# A minibinder on the basic face of peptidyl-tRNA hydrolase

The starting design is a helical minibinder of 91 residues, set against a surface of peptidyl-tRNA hydrolase that is rich in lysine and arginine.

Target sequence: MEREIVQYHIVNSDLIKAYNVPSSKMSVQIGHGCTIIAVEYGHTNLFKEWYGERGNKQKKIVLRGKEKELNKLIELGAIPVYDNGINHVPPGSMTEVVFPPMPKEEAPKIIKRLQIYNG

Starting binder sequence: GLSREELYIAMEKWADELINDDMIDSPEYKEKAKEFRDKLEEAYKNGASKEELIKLALDFVNTEPYIERVAYRIADDEDVLLEQFEDILED

The two are predicted to dock like this:
């Protein structure tokens, strides 16, 4: 069995609760994160292994966390995604953080205890 | 590390947050979280050690409703939980 390589997204549950952000808007923000990772990390061997042949792999796991947890994930290498004021939230709000693809077993401890985002 | 009292306070706060989290739509999960909180309160009152309190948290995170909602099994890795409890006490 091939090793699992995962692109983790962690949506800001504090923001979602405070502004009642619908999952459709969060889906767009996840899309922004995907683009950032593709542009900035698409050249790396881990990204290519994750991406597969003609993009046929691309495993993603979307979790949720409090803003405090997202800030700690940024310290560990996650990239913040900000809203430009086109949604239900204040301009410049951090809507999620996203990691470049990584082996599943290398995920930080915070990732192991976060709950899956179910919309 | 955390004192016995600090650990209890963090665990109680965590349990209350889970019980009251409206993003969790699972009665089975909330039942297990309430059972954990009840066992935690009784054990703490009766003098349970930090190790015994941690065991209750490990029992909770190994329940089926909990496992269904996370990407990883915590199993017996208490360090994952201890890091969480330290984070909860930071303001």
């Amino acid at each position: 069995m091939e090793r699992e390589i995962v692109q983790y997204h962690i949506v800001n549950s504090d923001l979602i609760k405070a502004y009642n952000v619908p999952s459709s808007k969060m889906s767009v923000q996840i899309g922004h994160g995907c683009t950032i990772i593709a542009v900035e990390y698409g050249h790396t061997n881990l990204f290519k292994e994750w991406y597969g042949e003609r993009g046929n792999k691309q495993k993603k796991i979307v979790l949720r966390g409090k803003e405090k947890e997202l800030n700690k994930l940024i310290e560990l290498g996650a990239i913040p995604v900000y809203d430009n004021g086109i949604n239900h939230v204040p301009p410049g709000s951090m809507t999620e953080v996203v990691f470049p693809p990584m082996p599943k077993e290398e995920a930080p401890k915070i990732i192991k205890r976060l709950q899956i985002y179910n919309g | 590390g955390l004192s016995r009292e600090e650990l209890y306070i963090a665990m109680e706060k965590w349990a209350d947050e889970l019980i009251n989290d409206d993003m969790i739509d699972s009665p089975e999960y909330k039942e297990k979280a309430k059972e954990f909180r009840d066992k935690l309160e009784e054990a703490y009152k009766n003098g349970a050690s930090k190790e015994e309190l941690i065991k209750l948290a490990l029992d909770f995170v190994n329940t089926e409703p909990y496992i269904e909602r996370v990407a990883y099994r915590i199993a017996d890795d208490e360090d994952v939980l201890l890091e969480q409890f330290e984070d909860i006490l930071e303001d």

All structures and effects on binding described here are computed, not measured.

The binder meets the target in three regions. Near the end of helix 1, its Glu17 and Asp21 form salt bridges, while Met23 lies against target Ser13, Ile16, Lys17, Arg64 and Tyr117. In helix 4, binder Arg69 makes a backbone-to-backbone hydrogen bond with target Ile116, and the following loop brings Ala71 and Tyr72 onto the target surface. Helix 5 presents the binder's Glu83, Asp87 and Glu90 to a basic patch formed by target Lys68, Lys72, Lys109 and Arg113.

## The contact faces of helices 5 and 4

The first variant, E83D, ranks about the same as the starting design. Aspartate is one methylene shorter than glutamate, but it still rests against target Lys109 and forms the salt bridge with target Arg113. Either acid appears able to reach these flexible partners. The starting design remains the current lead.

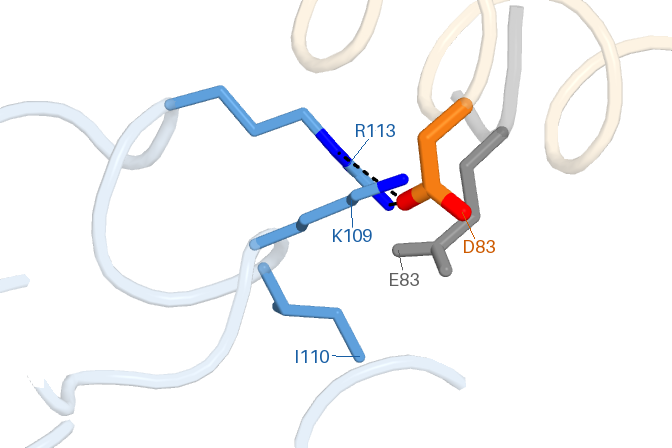
E83D beside target Lys109, Ile110 and Arg113, with the old side chain in gray, the new one in orange and target residues in blue. The close-ups each come from a single predicted structure, whose polar contacts are dashed; a bond that most other predictions lack is treated as absent in the text.

With E68K and R69S together, predicted binding is stronger. Binder residue 68 only grazes target Ile116, whichever charge it carries. Ser69 keeps the backbone bond to Ile116 and adds a hydrogen bond to target Gln115. Elsewhere, binder Ile74 settles against target Lys112, while binder Ile24 and Asp87 lose some packing. The new hydrogen bond is a plausible source of the gain, although neither mutation is tested alone. Both are carried forward.

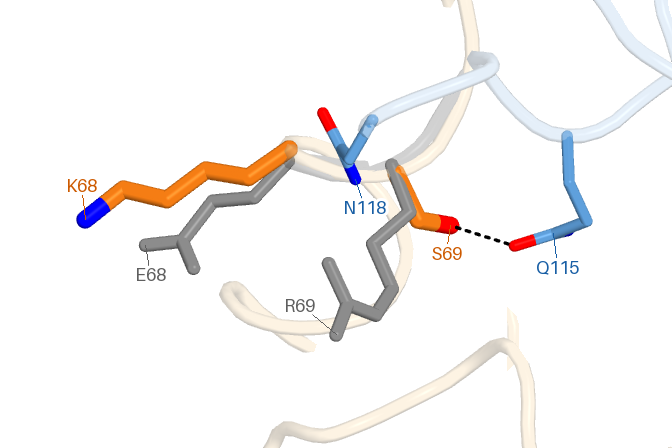
R69S and E68K, with target Gln115 and Asn118.

## Around helix 4 and the central loop

The combination of I24L, V70E and Y72F ranks far worse than the current lead, and the binder can no longer be placed reliably. In the lead, Ile24 is marginal to the interface and Val70 lies against target Gln115. Binder Tyr72 packs among several target residues and hydrogen-bonds to target Tyr8 and the backbone of Lys104. Phenylalanine lacks the hydroxyl for such bonds, and glutamate puts a charge at a packing position, but the loss cannot be assigned to one mutation.

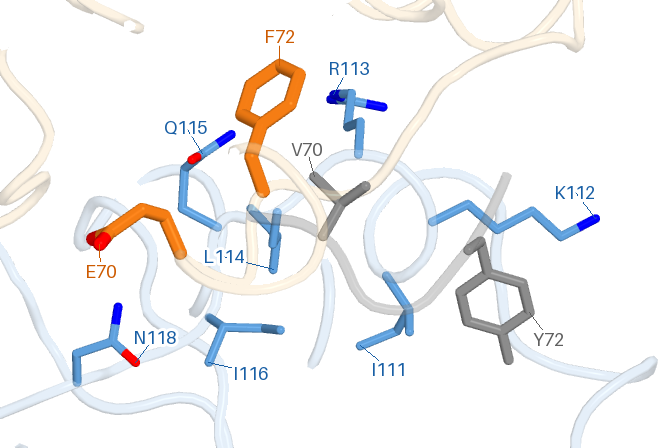
Y72F and V70E laid onto the earlier design's pose, with target Ile111 through Ile116 and Asn118.

Pairing Y29F with Y66H is computed to be very unfavorable, leaving no well-defined complex. The first mutation removes the hydroxyl through which binder Tyr29 can bond to target Gln115. The second puts a smaller, more polar ring in place of binder Tyr66, which only brushes target Arg113 and Gln115. This variant alone cannot separate the two effects.

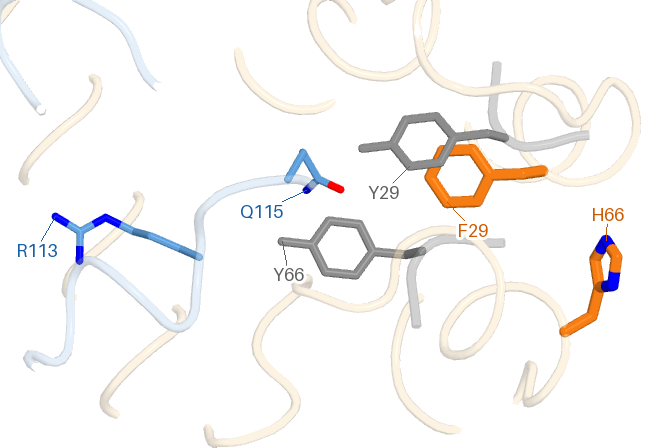
Y29F and Y66H near target Arg113 and Gln115.

A71R, made alone, gives much weaker predicted binding. Binder Ala71 sits against target Ile61, and arginine keeps that contact while also reaching target Ile116. Touching more of the target does not necessarily help: a long, charged side chain is probably a poor match for a hydrophobic site that a methyl group already serves.

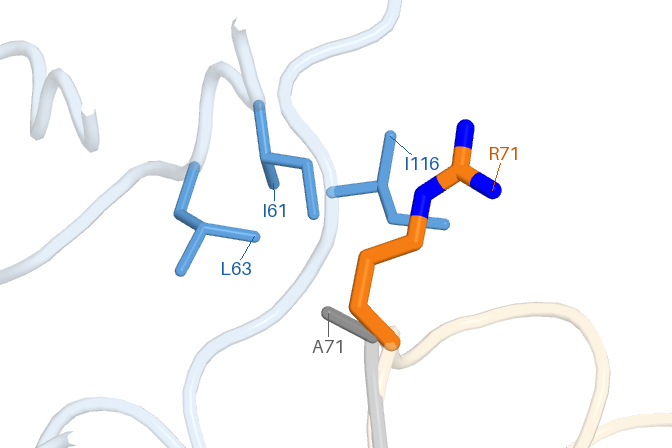
A71R with target Ile61, Leu63 and Ile116.

A variant carrying S69D, E83F and E90Q ranks far worse, and its position on the target is uncertain. In the current lead, Ser69 bonds to target Gln115, while Glu83 and Glu90 pair with target Arg113 and Lys72, respectively. Neither phenylalanine nor glutamine can form a salt bridge, so helix 5 plausibly loses some of its attraction to the basic patch. The new charge at position 69 may add to the cost.

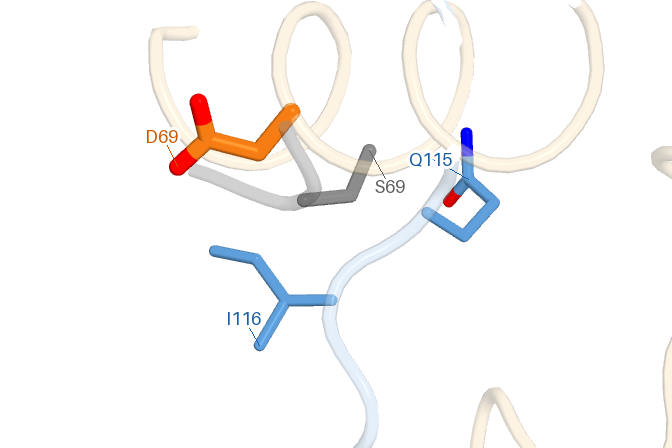
S69D superimposed on the earlier design's pose, beside target Gln115 and Ile116.

The single mutation Y66D is computed to be strongly unfavorable. No dependable binding mode emerges, and the light contacts of binder Tyr66 with target Arg113 and Gln115 hardly explain so large an effect. The tyrosine ring may instead support the binder's own structure around helix 4, which would also fit the variant containing histidine here.

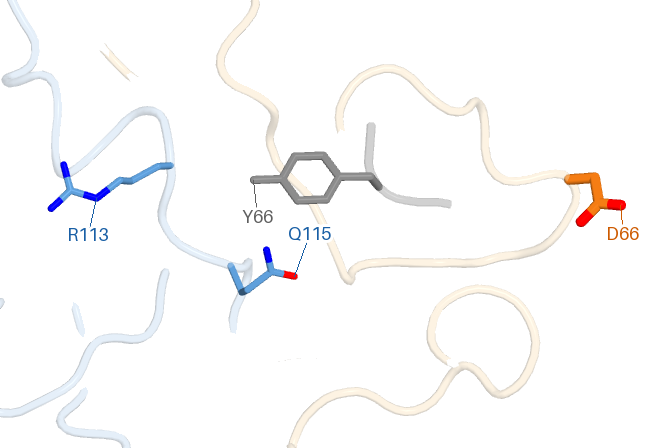
Y66D laid onto the earlier design's pose, with target Arg113 and Gln115.

Predicted binding is much weaker with N62D, and the arrangement of the complex is again unresolved. Binder Asn62, in helix 3, has no persistent contact with the target, so the contacts offer no explanation. An indirect effect of the added charge is possible.

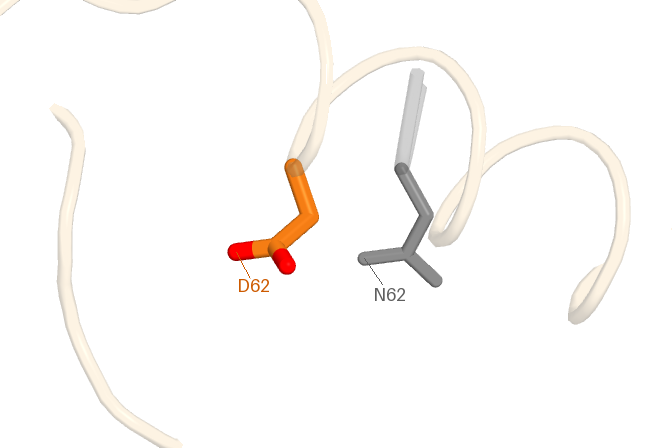
N62D in the binder, with no target residue close enough to be drawn.

## The central loop and the flanking salt bridges

Together, V70T, I74V and E83D rank better than the current lead. Where binder Val70 rested on target Gln115, threonine only skims the target segment from Arg113 to Ile116. The smaller Val74 lies against target Arg113, whereas isoleucine met Lys112, and Asp83 preserves the contacts of glutamate. Because E83D was neutral earlier, the loop mutations are the likelier contributors, though neither is isolated. All three enter the current lead.

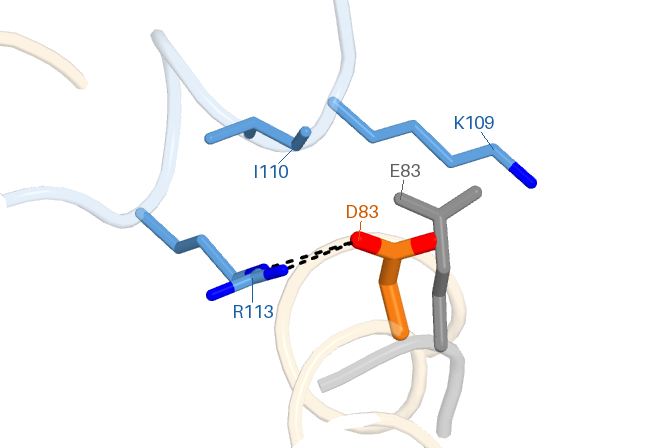
E83D with target Lys109, Ile110 and Arg113.

On this background, S69F ranks far worse. The backbone bond to target Ile116 survives, but the hydrogen bond to target Gln115 disappears and the ring lies against target Asn118. Binder Tyr72 also gains a contact with target Ile111. The added packing apparently cannot make up for replacing a small hydrogen-bonding side chain with a bulky one in polar surroundings.

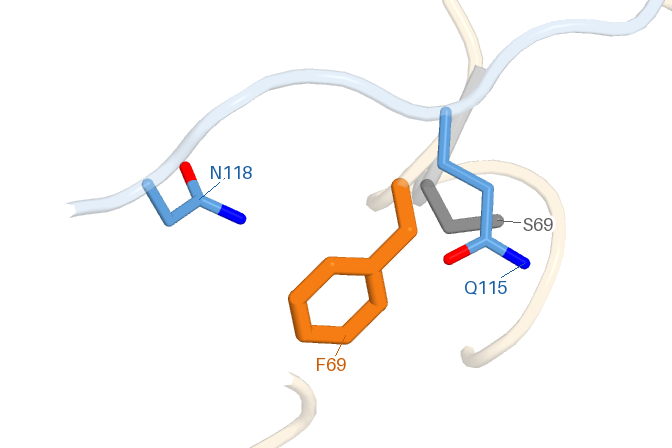
S69F beside target Gln115 and Asn118.

The set E17Y, D21E and E90A is computed to be highly unfavorable and yields no trustworthy placement. All three positions form salt bridges in the current lead: Glu17 with target Lys66, Asp21 with target Lys17 and Arg64, and Glu90 with target Lys68 and Lys72. Two charges are removed and the third is moved outward. Poorer charge pairing is a reasonable inference, with each mutation's share unknown.

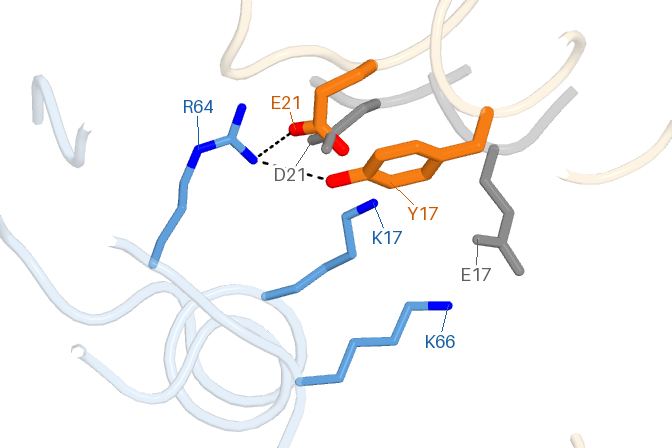
D21E and E17Y, with target Lys17, Arg64 and Lys66.

When Y72V, D79Q and D83Q are combined, predicted binding is far weaker and no clear docking geometry remains. In the current lead, Tyr72 rests on target Lys112, Asp79 grazes target Lys109, and Asp83 pairs with target Arg113. The variant gives up a broad aromatic surface and two negative charges at once, and either kind of loss could matter.

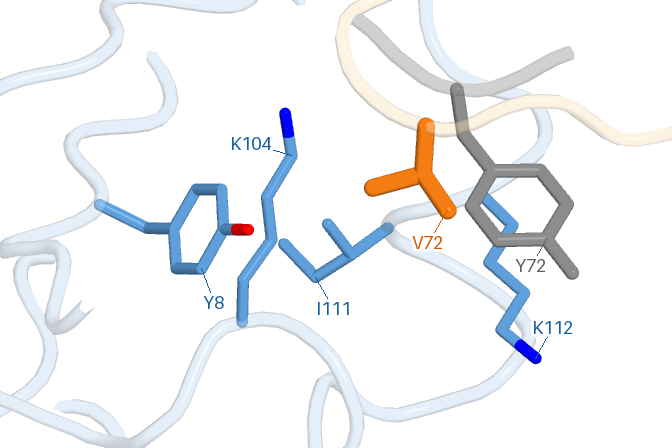
Y72V among target Tyr8, Lys104, Ile111 and Lys112.

D87A by itself ranks far worse. Binder Asp87 forms salt bridges with target Lys72 and Arg113, along with a backbone hydrogen bond to target Lys68. Alanine retains only a faint contact with Arg113. As a single mutation, this is the most direct evidence that an acid on helix 5 matters, probably because its carboxylate sits among several positive groups.

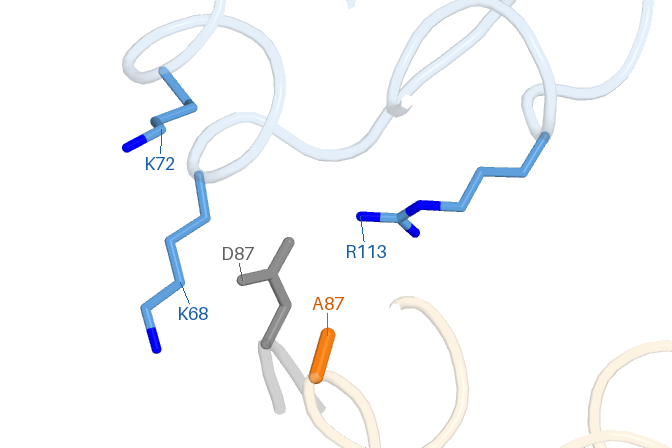
D87A with target Lys68, Lys72 and Arg113.

Introducing K68W, S69F and Y72E into the binder is computed to be very unfavorable. Tryptophan, like the lysine it replaces, scarcely reaches target Ile116. Phe69 again trades the bond to target Gln115 for contact with Asn118, and Glu72 lies against target Lys104 where tyrosine met Lys112. Since S69F is so costly alone, the result says little about the other two mutations.

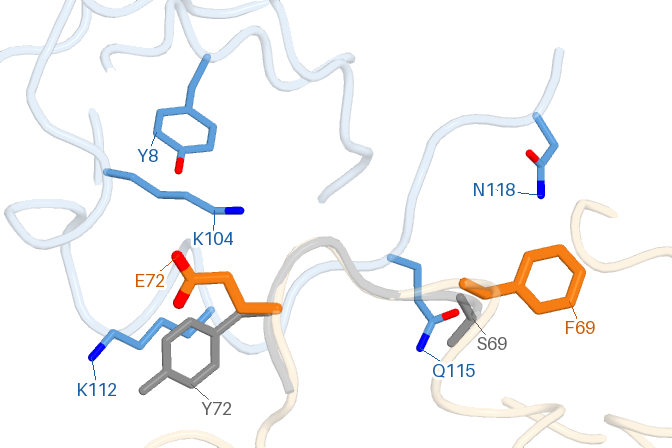
Y72E and S69F, with target Tyr8, Lys104, Lys112, Gln115 and Asn118.

## Target Gln115, Arg113 and the binder's periphery

Y29F alone leaves predicted binding essentially unchanged, and the current lead is kept. The hydrogen bond from binder Tyr29 to target Gln115 gives way to a glancing contact, so this bond appears dispensable. That points toward Y66H as the damaging member of the earlier pair, although the two variants were built on different leads.

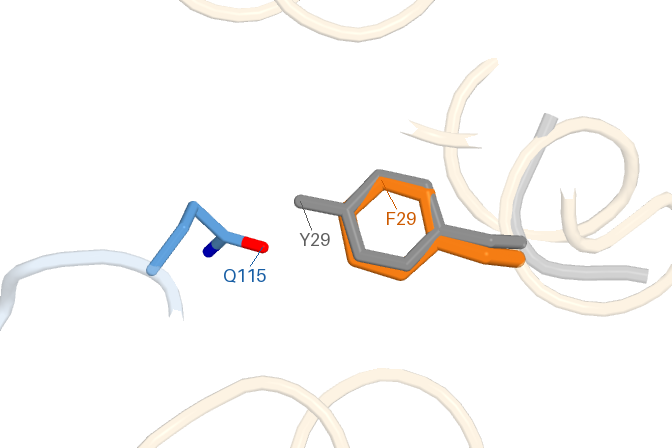
Y29F next to target Gln115.

With V74F, the design ranks far worse. Binder Val74 sits against target Arg113, but the larger phenylalanine makes only slight contact with Lys112 and Arg113. Both isoleucine and valine pack at this position, which suggests that it accommodates a branched aliphatic group more readily than a rigid ring.

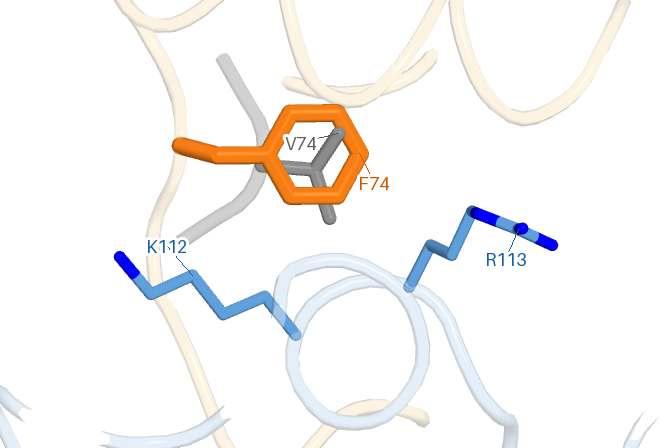
V74F near target Lys112 and Arg113.

D59E is computed to be favorable and is carried forward. Neither acid at this helix 3 position has a lasting contact with the target. Elsewhere, binder Thr70 comes to rest on target Gln115, while the salt bridges from binder Asp87 to target Arg113 and from binder Glu90 to target Lys72 are lost. These shifts do not clearly explain the gain.

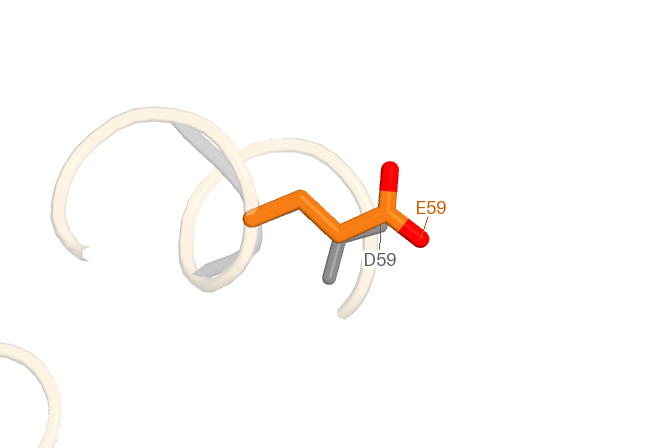
D59E in the binder, with no target residue near enough to show.

## The interface as a whole

The best design carries D59E, E68K, R69S, V70T, I74V and E83D. It ranks far better than the starting design, and its interface is predicted with confidence.

Final binder sequence: GLSREELYIAMEKWADELINDDMIDSPEYKEKAKEFRDKLEEAYKNGASKEELIKLALEFVNTEPYIKSTAYRVADDEDVLLDQFEDILED

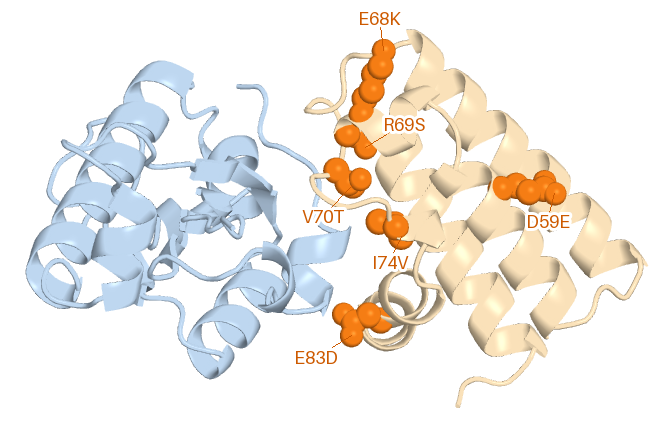
The final complex, with the target in pale blue, the binder in pale orange and side chains that differ from the start as orange spheres.

The predictions favor acidic side chains on both flanks of a closely fitted center. On one flank, binder Glu17 and Asp21 pair with target Lys66, Lys17 and Arg64, beside the hydrophobic Met23, which was never varied. On the other, binder Asp83, Asp87, Glu90 and Asp91 meet target Arg113, Lys72, Lys68 and Lys66, with Val80 and Gln84 of the binder adding packing. Either acid serves at position 83, and the case for retaining one is clearest at 87.

In the center, the favored binder has a small hydrogen-bond partner for target Gln115 at position 69, with its backbone paired to target Ile116. It has compact residues at 70 and 71 and a branched aliphatic residue at 74. It also keeps Tyr72, although that residue was only changed alongside others. The predictions argue against aromatic bulk at 69 or 74, arginine at 71, and stripping acids from the contact face. They also favor retaining binder Asn62 and Tyr66, where aspartate is very costly even though the original residues have little or no contact with the target.